The binder covered a surface built mostly from loops: a proline- and tyrosine-bearing turn at the end of a helix, a neighbouring stretch rich in small polar residues, and the edge of a further loop. This surface belonged to a Bacillales protein annotated as proteasome lid subunit RPN8/RPN11, possibly represented here by a single domain. All structures and outcomes below were predicted by a model, not observed in experiments.

Target sequence: MVFRIRESTYKAMIKHCLGQRPYEACGLLSGKNGQTDTLWEMKNILCSPTSFAMDEVQLRQTFKKMEKSGGRLTGIYHSHPTGPPRPSSTDIANATYPEAVYLIVSLAQTTPSVGCYRILGKSQVIPLSLNILSG

Starting binder sequence: QKKLTPHQKKFNAALKKFIKENMNEKDLSEDEKAAAKILQSEDGFKKLKENYKKLSPKQKAAVMKAIAEFRKAKDEAAQ

This is the structural model for those sequences.
């Protein structure tokens, strides 16, 4: 499958990731019918350039807002300010949403790059293509 | 937030050790010395973003280079 994201949502994600340097940024993505149209910035409570964790109260509140808006979770993103656009072993071990696409935003190069993955169970990482839609 | 979690304390200790072992050379530039000082502080990660914003472009690059080298060394050790 292909992960489809509206260009405005994609650009907002990149802007959030750049603005949080040198920390890792993180957040949620939502939409319907496989098209992501909404960004939910989340606080990285670790304040760390190499790891992230989301606040559970903020998560619950965000899922409620997402549901009320008619959207559902499509993706979970975080940035690697200096690492590649691939999940680390820690990212894989900590993945808790097998139905979501994980987006890894690498800021290591001048132009940000993004890898998309499903993370199934313990160690199965399946790369997906990214399609950025007009709008 | 004000107080580091156990995970943050462990990470801070590992990063400080790495920087001390790998950036404590006599030939460090003034920018590299500034980067090492910020990354080695007790509250470095709590205020890292604020301190980072105040740095010159060369100092910012030195901070990011140090973080990248630490991440690479950590990833290699975990294999």
């Amino acid at each position: 499958m292909v992960f489809r994201i509206r260009e405005s949502t994609y650009k907002a994600m990149i802007k959030h990731c750049l603005g949080q340097r040198p920390y890792e940024a993180c957040g949620l993505l939502s939409g319907k019918n496989g098209q992501t149209d909404t960004l939910w910035e989340m606080k990285n409570i670790l304040c760390s350039p190499t790891s992230f964790a989301m606040d559970e109260v903020q998560l619950r509140q965000t899922f409620k807002k997402m549901e009320k808006s008619g959207g559902r979770l499509t993706g979970i993103y975080h940035s690697h300010p200096t690492g590649p656009p691939r999940p680390s072993s820690t990212d894989i071990a900590n993945a808790t949403y097998p139905e979501a696409v994980y987006l890894i935003v690498s800021l290591a190069q001048t132009t940000p790059s993004v890898g998309c993955y499903r993370i199934l169970g313990k160690s199965q990482v399946i790369p997906l293509s990214l399609n950025i839609l007009s709008g | 937030q004000k107080k580091l979690t156990p995970h943050q304390k462990k990470f801070n200790a590992a990063l400080k050790k790495f920087i001390k072992e790998n950036m404590n050379e006599k030939d460090l530039s003034e920018d590299e010395k500034a980067a090492a000082k910020i990354l080695q502080s007790e509250d470095g990660f709590k205020k890292l973003k604020e301190n980072y914003k105040k740095l010159s472009p060369k100092q910012k690059a030195a901070v990011m280079k140090a973080i990248a080298e630490f991440r690479k060394a950590k990833d290699e050790a975990a294999q």

At the outset, the binder's first helix lay against target Leu46 and Thr50, its third against target Gly19 to Tyr23, and its fourth against target Pro22, Pro49 and His80 to Thr82. Each variant was made from, and compared with, the best design so far, called the incumbent.

The variant combining Tyr52 to Glu with Ile67 to Leu looked, in prediction, like a worse binder than the incumbent. Tyr52, in the third helix, had rested on target Arg21 and Pro22, and Ile67, in the fourth, on target Pro49 and Thr82. The variant could not be placed reliably, and either the lost ring or the altered branching may have been responsible.

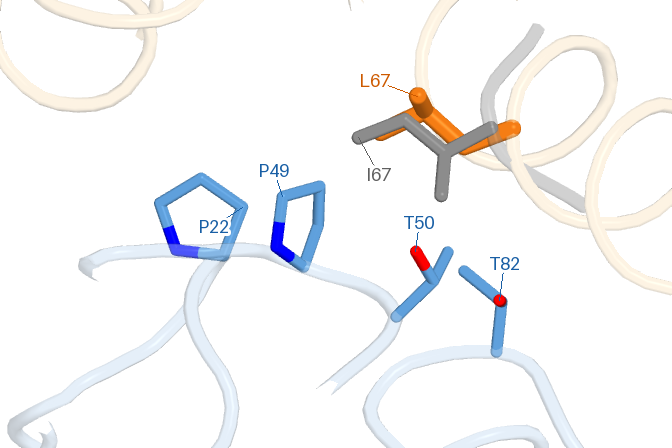
Ile67 to Leu near target Pro22, Pro49, Thr50 and Thr82, with the old side chain gray, the new one orange and the target's residues blue. In every panel, a dashed line is a polar contact in that particular model; the text follows the consensus of the predictions, so the two can differ.

With Lys49 to Ser, the target was predicted to be held more weakly. This third-helix lysine had hydrogen-bonded to target Gln20 and the Gly19 backbone while lying along target Tyr23. No dependable pose remained; serine was probably too short to reach those partners.

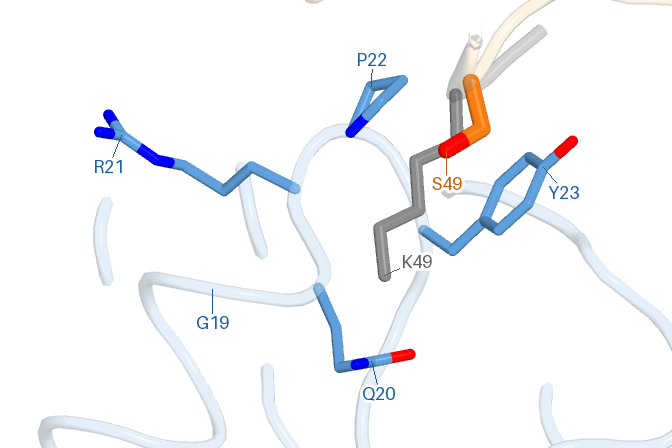
Lys49 to Ser beside target Gly19 to Tyr23.

Once Leu48 to Tyr and Lys49 to Glu were in the sequence, computed affinity was lower. Leu48, also in the third helix, had fitted against target Pro22 and Tyr23, and the new arrangement was uncertain. Tyrosine may have crowded that patch, while glutamate could not donate hydrogen bonds as lysine had.

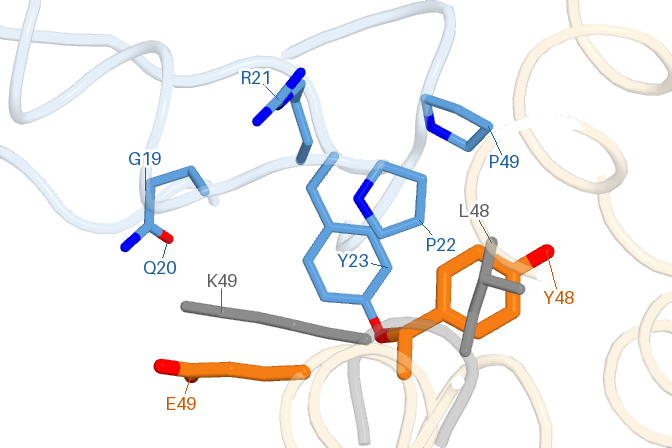
Leu48 to Tyr and Lys49 to Glu near target Gly19 to Tyr23 and Pro49.

Pairing Gln8 to Phe with Leu48 to Tyr gave what the model saw as a poorer binder, again without a settled pose. Gln8, in the first helix, had hydrogen-bonded to the backbone of target Ile45 and Leu46, which a phenyl ring cannot do. Tyr48 had now featured in two losses, though never alone.

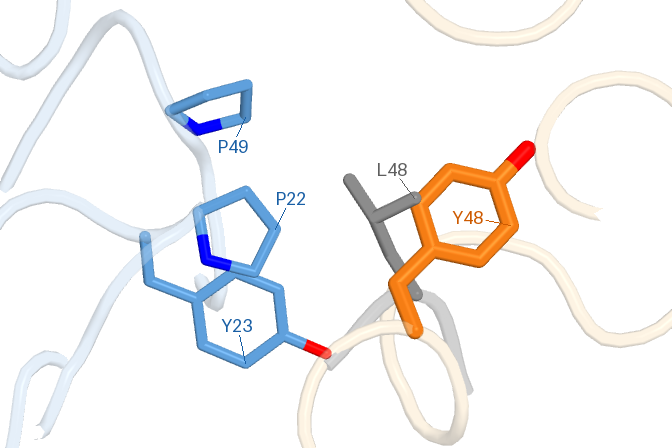
Leu48 to Tyr near target Pro22, Tyr23 and Pro49.

With Lys49 to Asn and Arg71 to His, the target was expected to be held about equally tightly, and the incumbent stayed. Asn49 bonded to the backbone of target Gly19 and Arg21 and still lay against Gln20 and Tyr23, suggesting that a neutral donor could serve here. In the fourth helix, position 71 exchanged a salt bridge to target Glu24 and contact with His80 for packing on target Thr50.

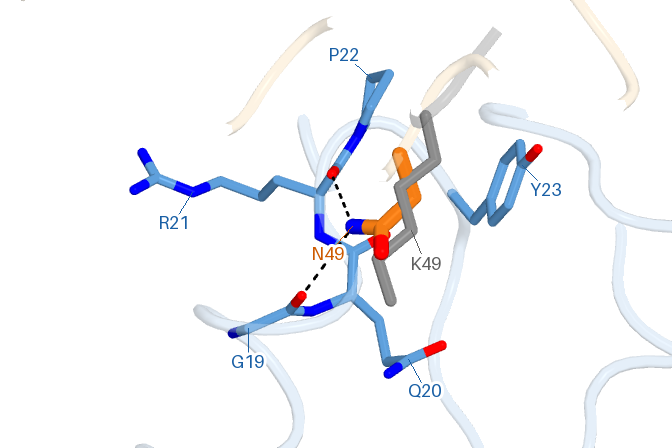
Lys49 to Asn beside target Gly19 to Tyr23.

Once Asn12 to His was introduced, predicted affinity was higher, and this variant became the incumbent. Neither side chain at this first-helix position touched the target consistently. Binder Arg71 gained a hydrogen bond to the target Thr82 backbone, while binder Phe45 and Lys46 lost their backbone bonds to target Tyr23. The contacts did not explain the gain.

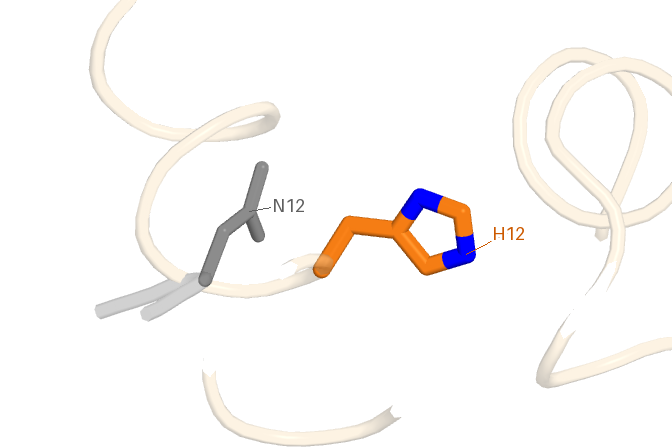
Asn12 to His, with no target residue near enough to be drawn.

The His7 to Tyr and Lys49 to Arg variant looked like a far better binder in the model, and both edits were carried forward. In the first helix, His7 had touched target Leu46 and hydrogen-bonded to Ser51; Tyr7 covered both Leu46 and Ser48 and bonded to the latter. Arg49 preserved the lysine's bond to target Gln20 and its packing on Gln20 and Tyr23. The visible change lay mainly with the tyrosine, but neither edit was tested separately.

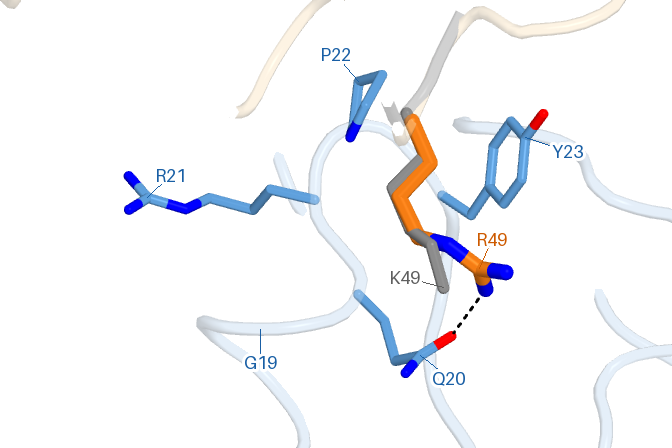
Lys49 to Arg beside target Gly19 to Tyr23.

With Phe45 to Lys and Arg71 to Ala, the modelled hold on the target was much weaker. Phe45, in the third helix, had only grazed target Tyr23, and Arg71 by now leaned on target Thr50. No reliable pose emerged. Such modest contacts hardly explained the loss, although the phenylalanine may also have supported the binder's own fold.

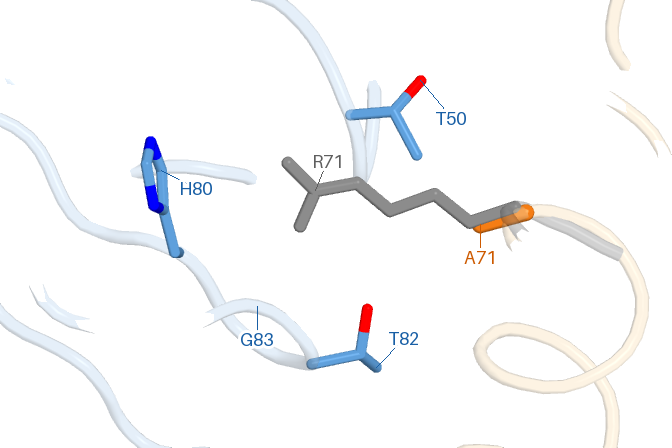
Arg71 to Ala near target Thr50, His80, Thr82 and Gly83.

After Lys2 to Ala and Met64 to Gln, computed affinity was far lower. Lys2, in the binder's opening loop, had sat near the like charge of target Lys43, so its removal should have eased a repulsion. Met64, in the fourth helix, had lain on target Pro22 and Pro81. The binder's position became unclear, plausibly because a polar amide suited those proline rings poorly.

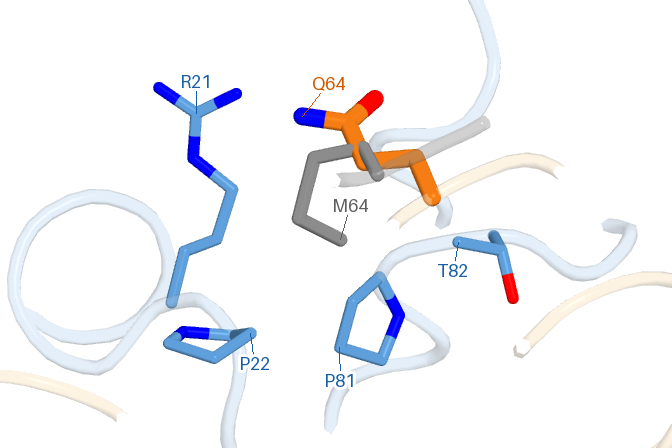
Met64 to Gln near target Arg21, Pro22, Pro81 and Thr82.

The variant carrying Gln8 to Val and Arg71 to Ala was predicted to be a much worse binder. Val8 packed on target Leu46, which the glutamine now only brushed, but Ala71 no longer reached target Thr50. Binder Tyr7 also lost both its packing and its hydrogen bond at target Ser48, so a local gain may have cost a more useful neighbouring contact.

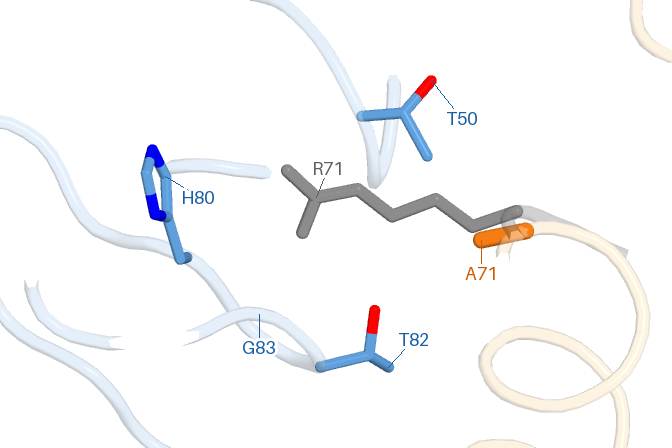
Arg71 to Ala beside target Thr50, His80, Thr82 and Gly83.

With Tyr7 to Phe and Arg71 to Ala, the target was expected to be held more weakly. Phe7 still covered target Leu46 and Ser48 but lacked the hydroxyl for the hydrogen bond, and Ala71 scarcely met target Thr50. Either could have mattered. Since this loss was milder, alanine alone probably did not account for the steeper falls in its earlier pairings.

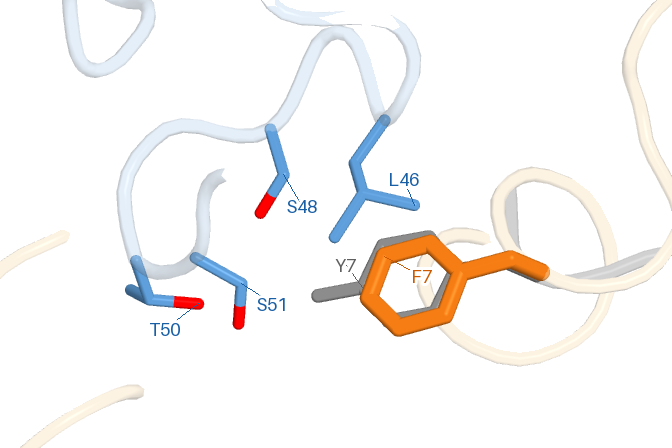
Tyr7 to Phe near target Leu46, Ser48, Thr50 and Ser51.

Once Arg49 to His and Arg71 to Phe were present, predicted affinity dropped sharply. The arginines had engaged target Gln20 and Tyr23 on one side and Thr50 on the other, and no trustworthy pose survived their replacement. Rigid rings may have fitted less readily than flexible chains, though histidine had earlier been tolerated at position 71.

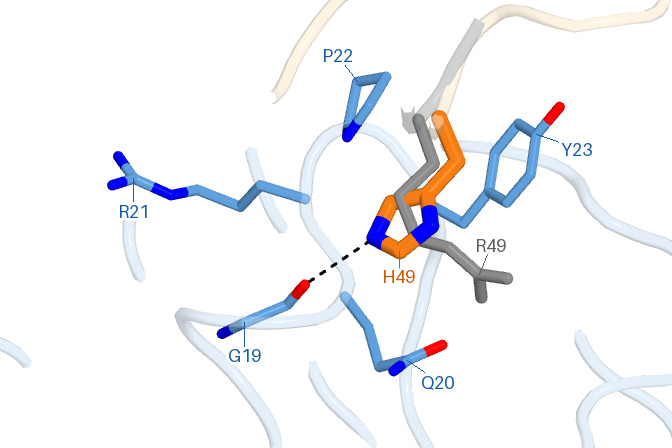
Arg49 to His beside target Gly19 to Tyr23.

The Ile67 to Tyr variant looked like a far worse binder in prediction. Ile67 had nestled among target Pro22, Pro49 and Thr82, and the model could not dock its replacement with confidence. This enclosed spot probably had too little room for an aromatic ring.

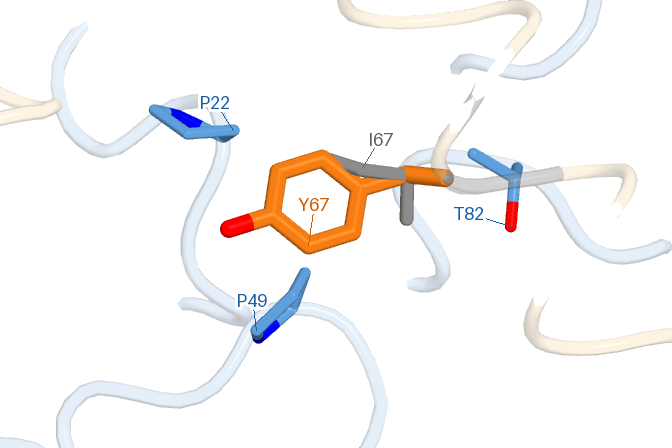
Ile67 to Tyr, laid onto the incumbent's pose, near target Pro22, Pro49 and Thr82.

With Tyr52 to Leu and Lys74 to Arg, the computed grip on the target was much weaker, and the pose was unresolved. Tyr52 had spread over target Arg21 and Pro22, whereas Lys74, in the fourth helix, made only glancing contact with target Thr50. The missing ring was the likelier cause, since flat aromatic faces pack well on proline and arginine.

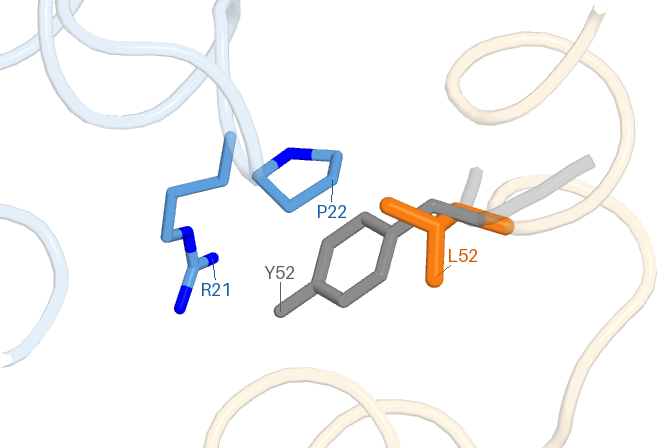
Tyr52 to Leu, laid onto the incumbent's pose, near target Arg21 and Pro22.

After Leu48 to Met and Lys53 to Glu, modelled affinity was far lower. Met48 kept the packing on target Pro22 and Tyr23 and added a backbone hydrogen bond to Tyr23, while position 53, in the third helix, remained marginal to target Gly19. Binder Arg49, however, lost its bond to target Gln20. The new glutamate, a helical turn away, may have diverted it, though the contacts left the size of the loss unexplained.

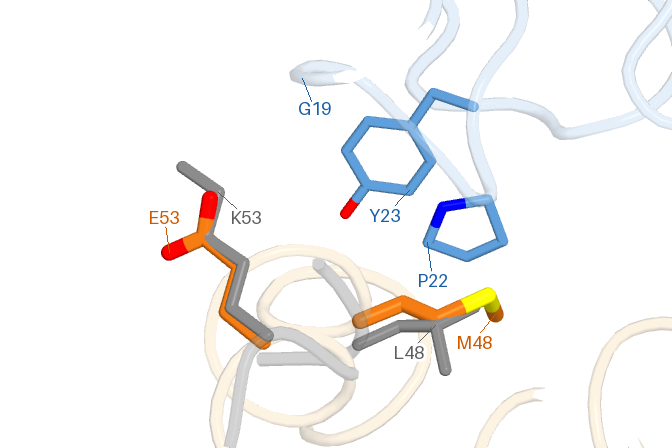
Leu48 to Met and Lys53 to Glu near target Gly19, Pro22 and Tyr23.

The Met64 to Arg variant was predicted to be a much poorer binder. Methionine's contact with target Pro22 and Pro81 gave way to an indeterminate pose. As with glutamine, the likely difficulty was a polar group pressed against a nonpolar surface, and here the edit stood alone.

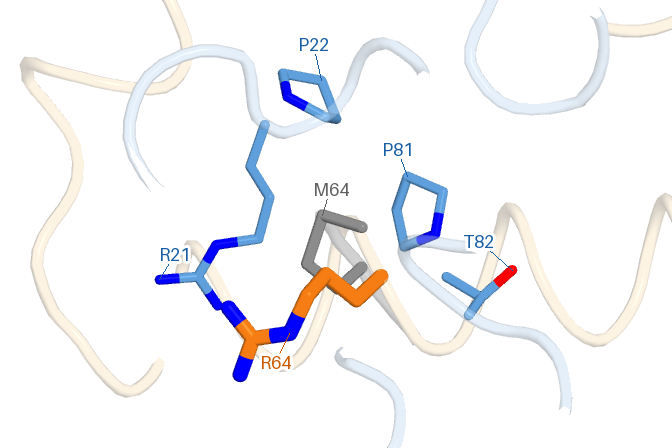
Met64 to Arg near target Arg21, Pro22, Pro81 and Thr82.

With Gln8 to His, the target was expected to be held far more weakly. Yet His8 packed on target Leu46 and hydrogen-bonded to the backbone of Leu46 and Cys47, residues the glutamine had hardly touched. The contacts offered no explanation, and showed that a richer interface need not be predicted to bind better.

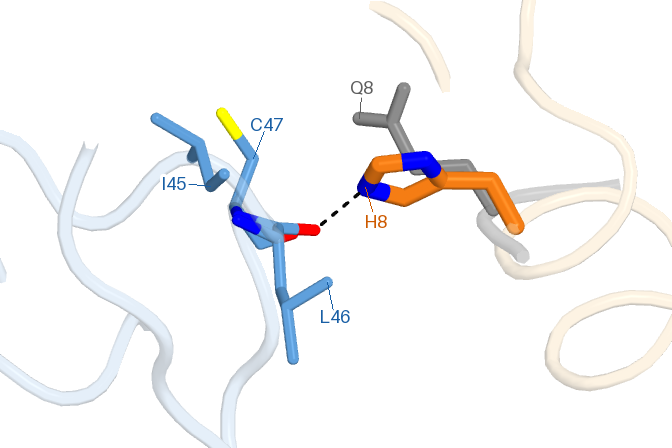
Gln8 to His near target Ile45, Leu46 and Cys47.

Once Met64 to Leu and Arg71 to Lys were in the sequence, predicted affinity was higher, and both passed into the incumbent. Leu64 kept target Pro22 and exchanged Pro81 for Thr82, which binder Ile67 relinquished. Lys71 rested on target Thr50 as arginine had. Leucine fitted the apparent preference for a nonpolar side chain at position 64, although the credit could not be divided.

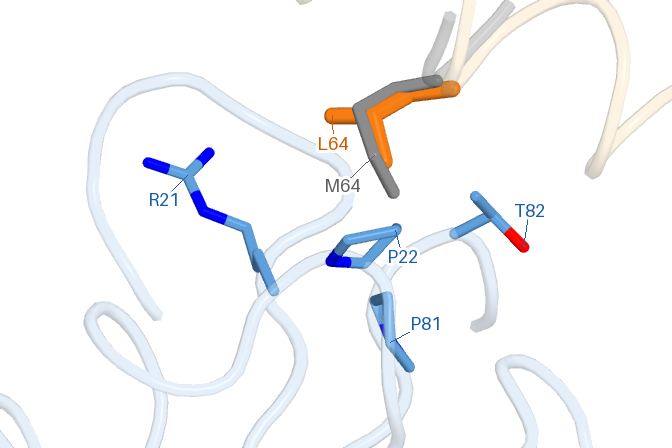
Met64 to Leu near target Arg21, Pro22, Pro81 and Thr82.

The Val63 to Leu and Lys71 to Arg variant looked like a worse binder in the model. Leu63, in the fourth helix, reached target Pro22, which valine had not, and Arg71 added hydrogen bonds to target Thr82 while keeping Thr50. These gains did not account for the decline, though crowding around target Pro22 was a possibility.

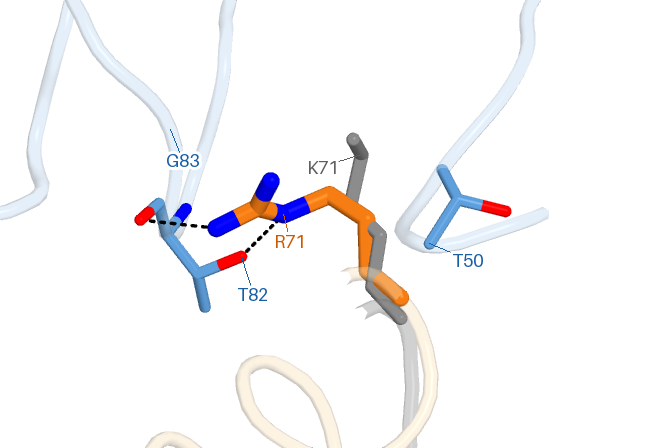
Lys71 to Arg near target Thr50, Thr82 and Gly83.

The best design overall therefore carried His7 to Tyr, Asn12 to His, Lys49 to Arg, Met64 to Leu and Arg71 to Lys. It was predicted to bind far better than the starting design, through a confidently modelled interface.

Final binder sequence: QKKLTPYQKKFHAALKKFIKENMNEKDLSEDEKAAAKILQSEDGFKKLRENYKKLSPKQKAAVLKAIAEFKKAKDEAAQ

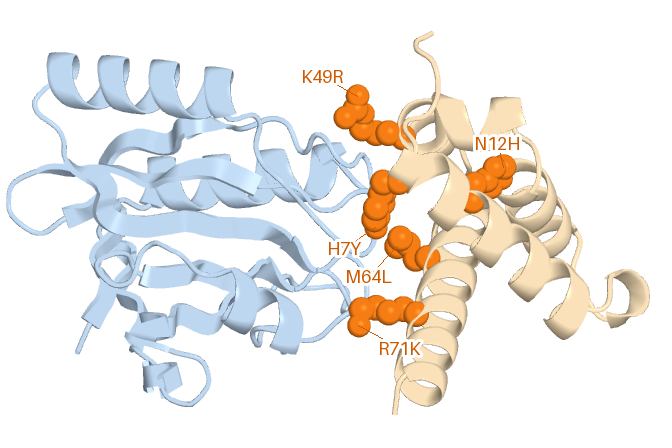
The whole final complex, with the target pale blue, the binder pale orange and side chains that differ from the start as orange spheres.

The predictions favored a close nonpolar fit around target Pro22, Tyr23, Pro49 and Thr82, supplied by binder Leu48, an aromatic Tyr52, and medium-sized aliphatic residues in Leu64 and Ile67. They favored hydrogen bonds at the margins, from Tyr7 to target Ser48 and from a long donor such as Arg49 to target Gln20. Binder Phe11 and Lys71 covered target Thr50, and His12 helped for reasons unseen. They disfavored polar residues at binder position 64, a bulky ring at 67 and serine at 49, and, on evidence from paired edits only, alanine at 71, tyrosine at 48 and loss of the ring at 52. Position 8 was best left as glutamine, even where a replacement made more contacts.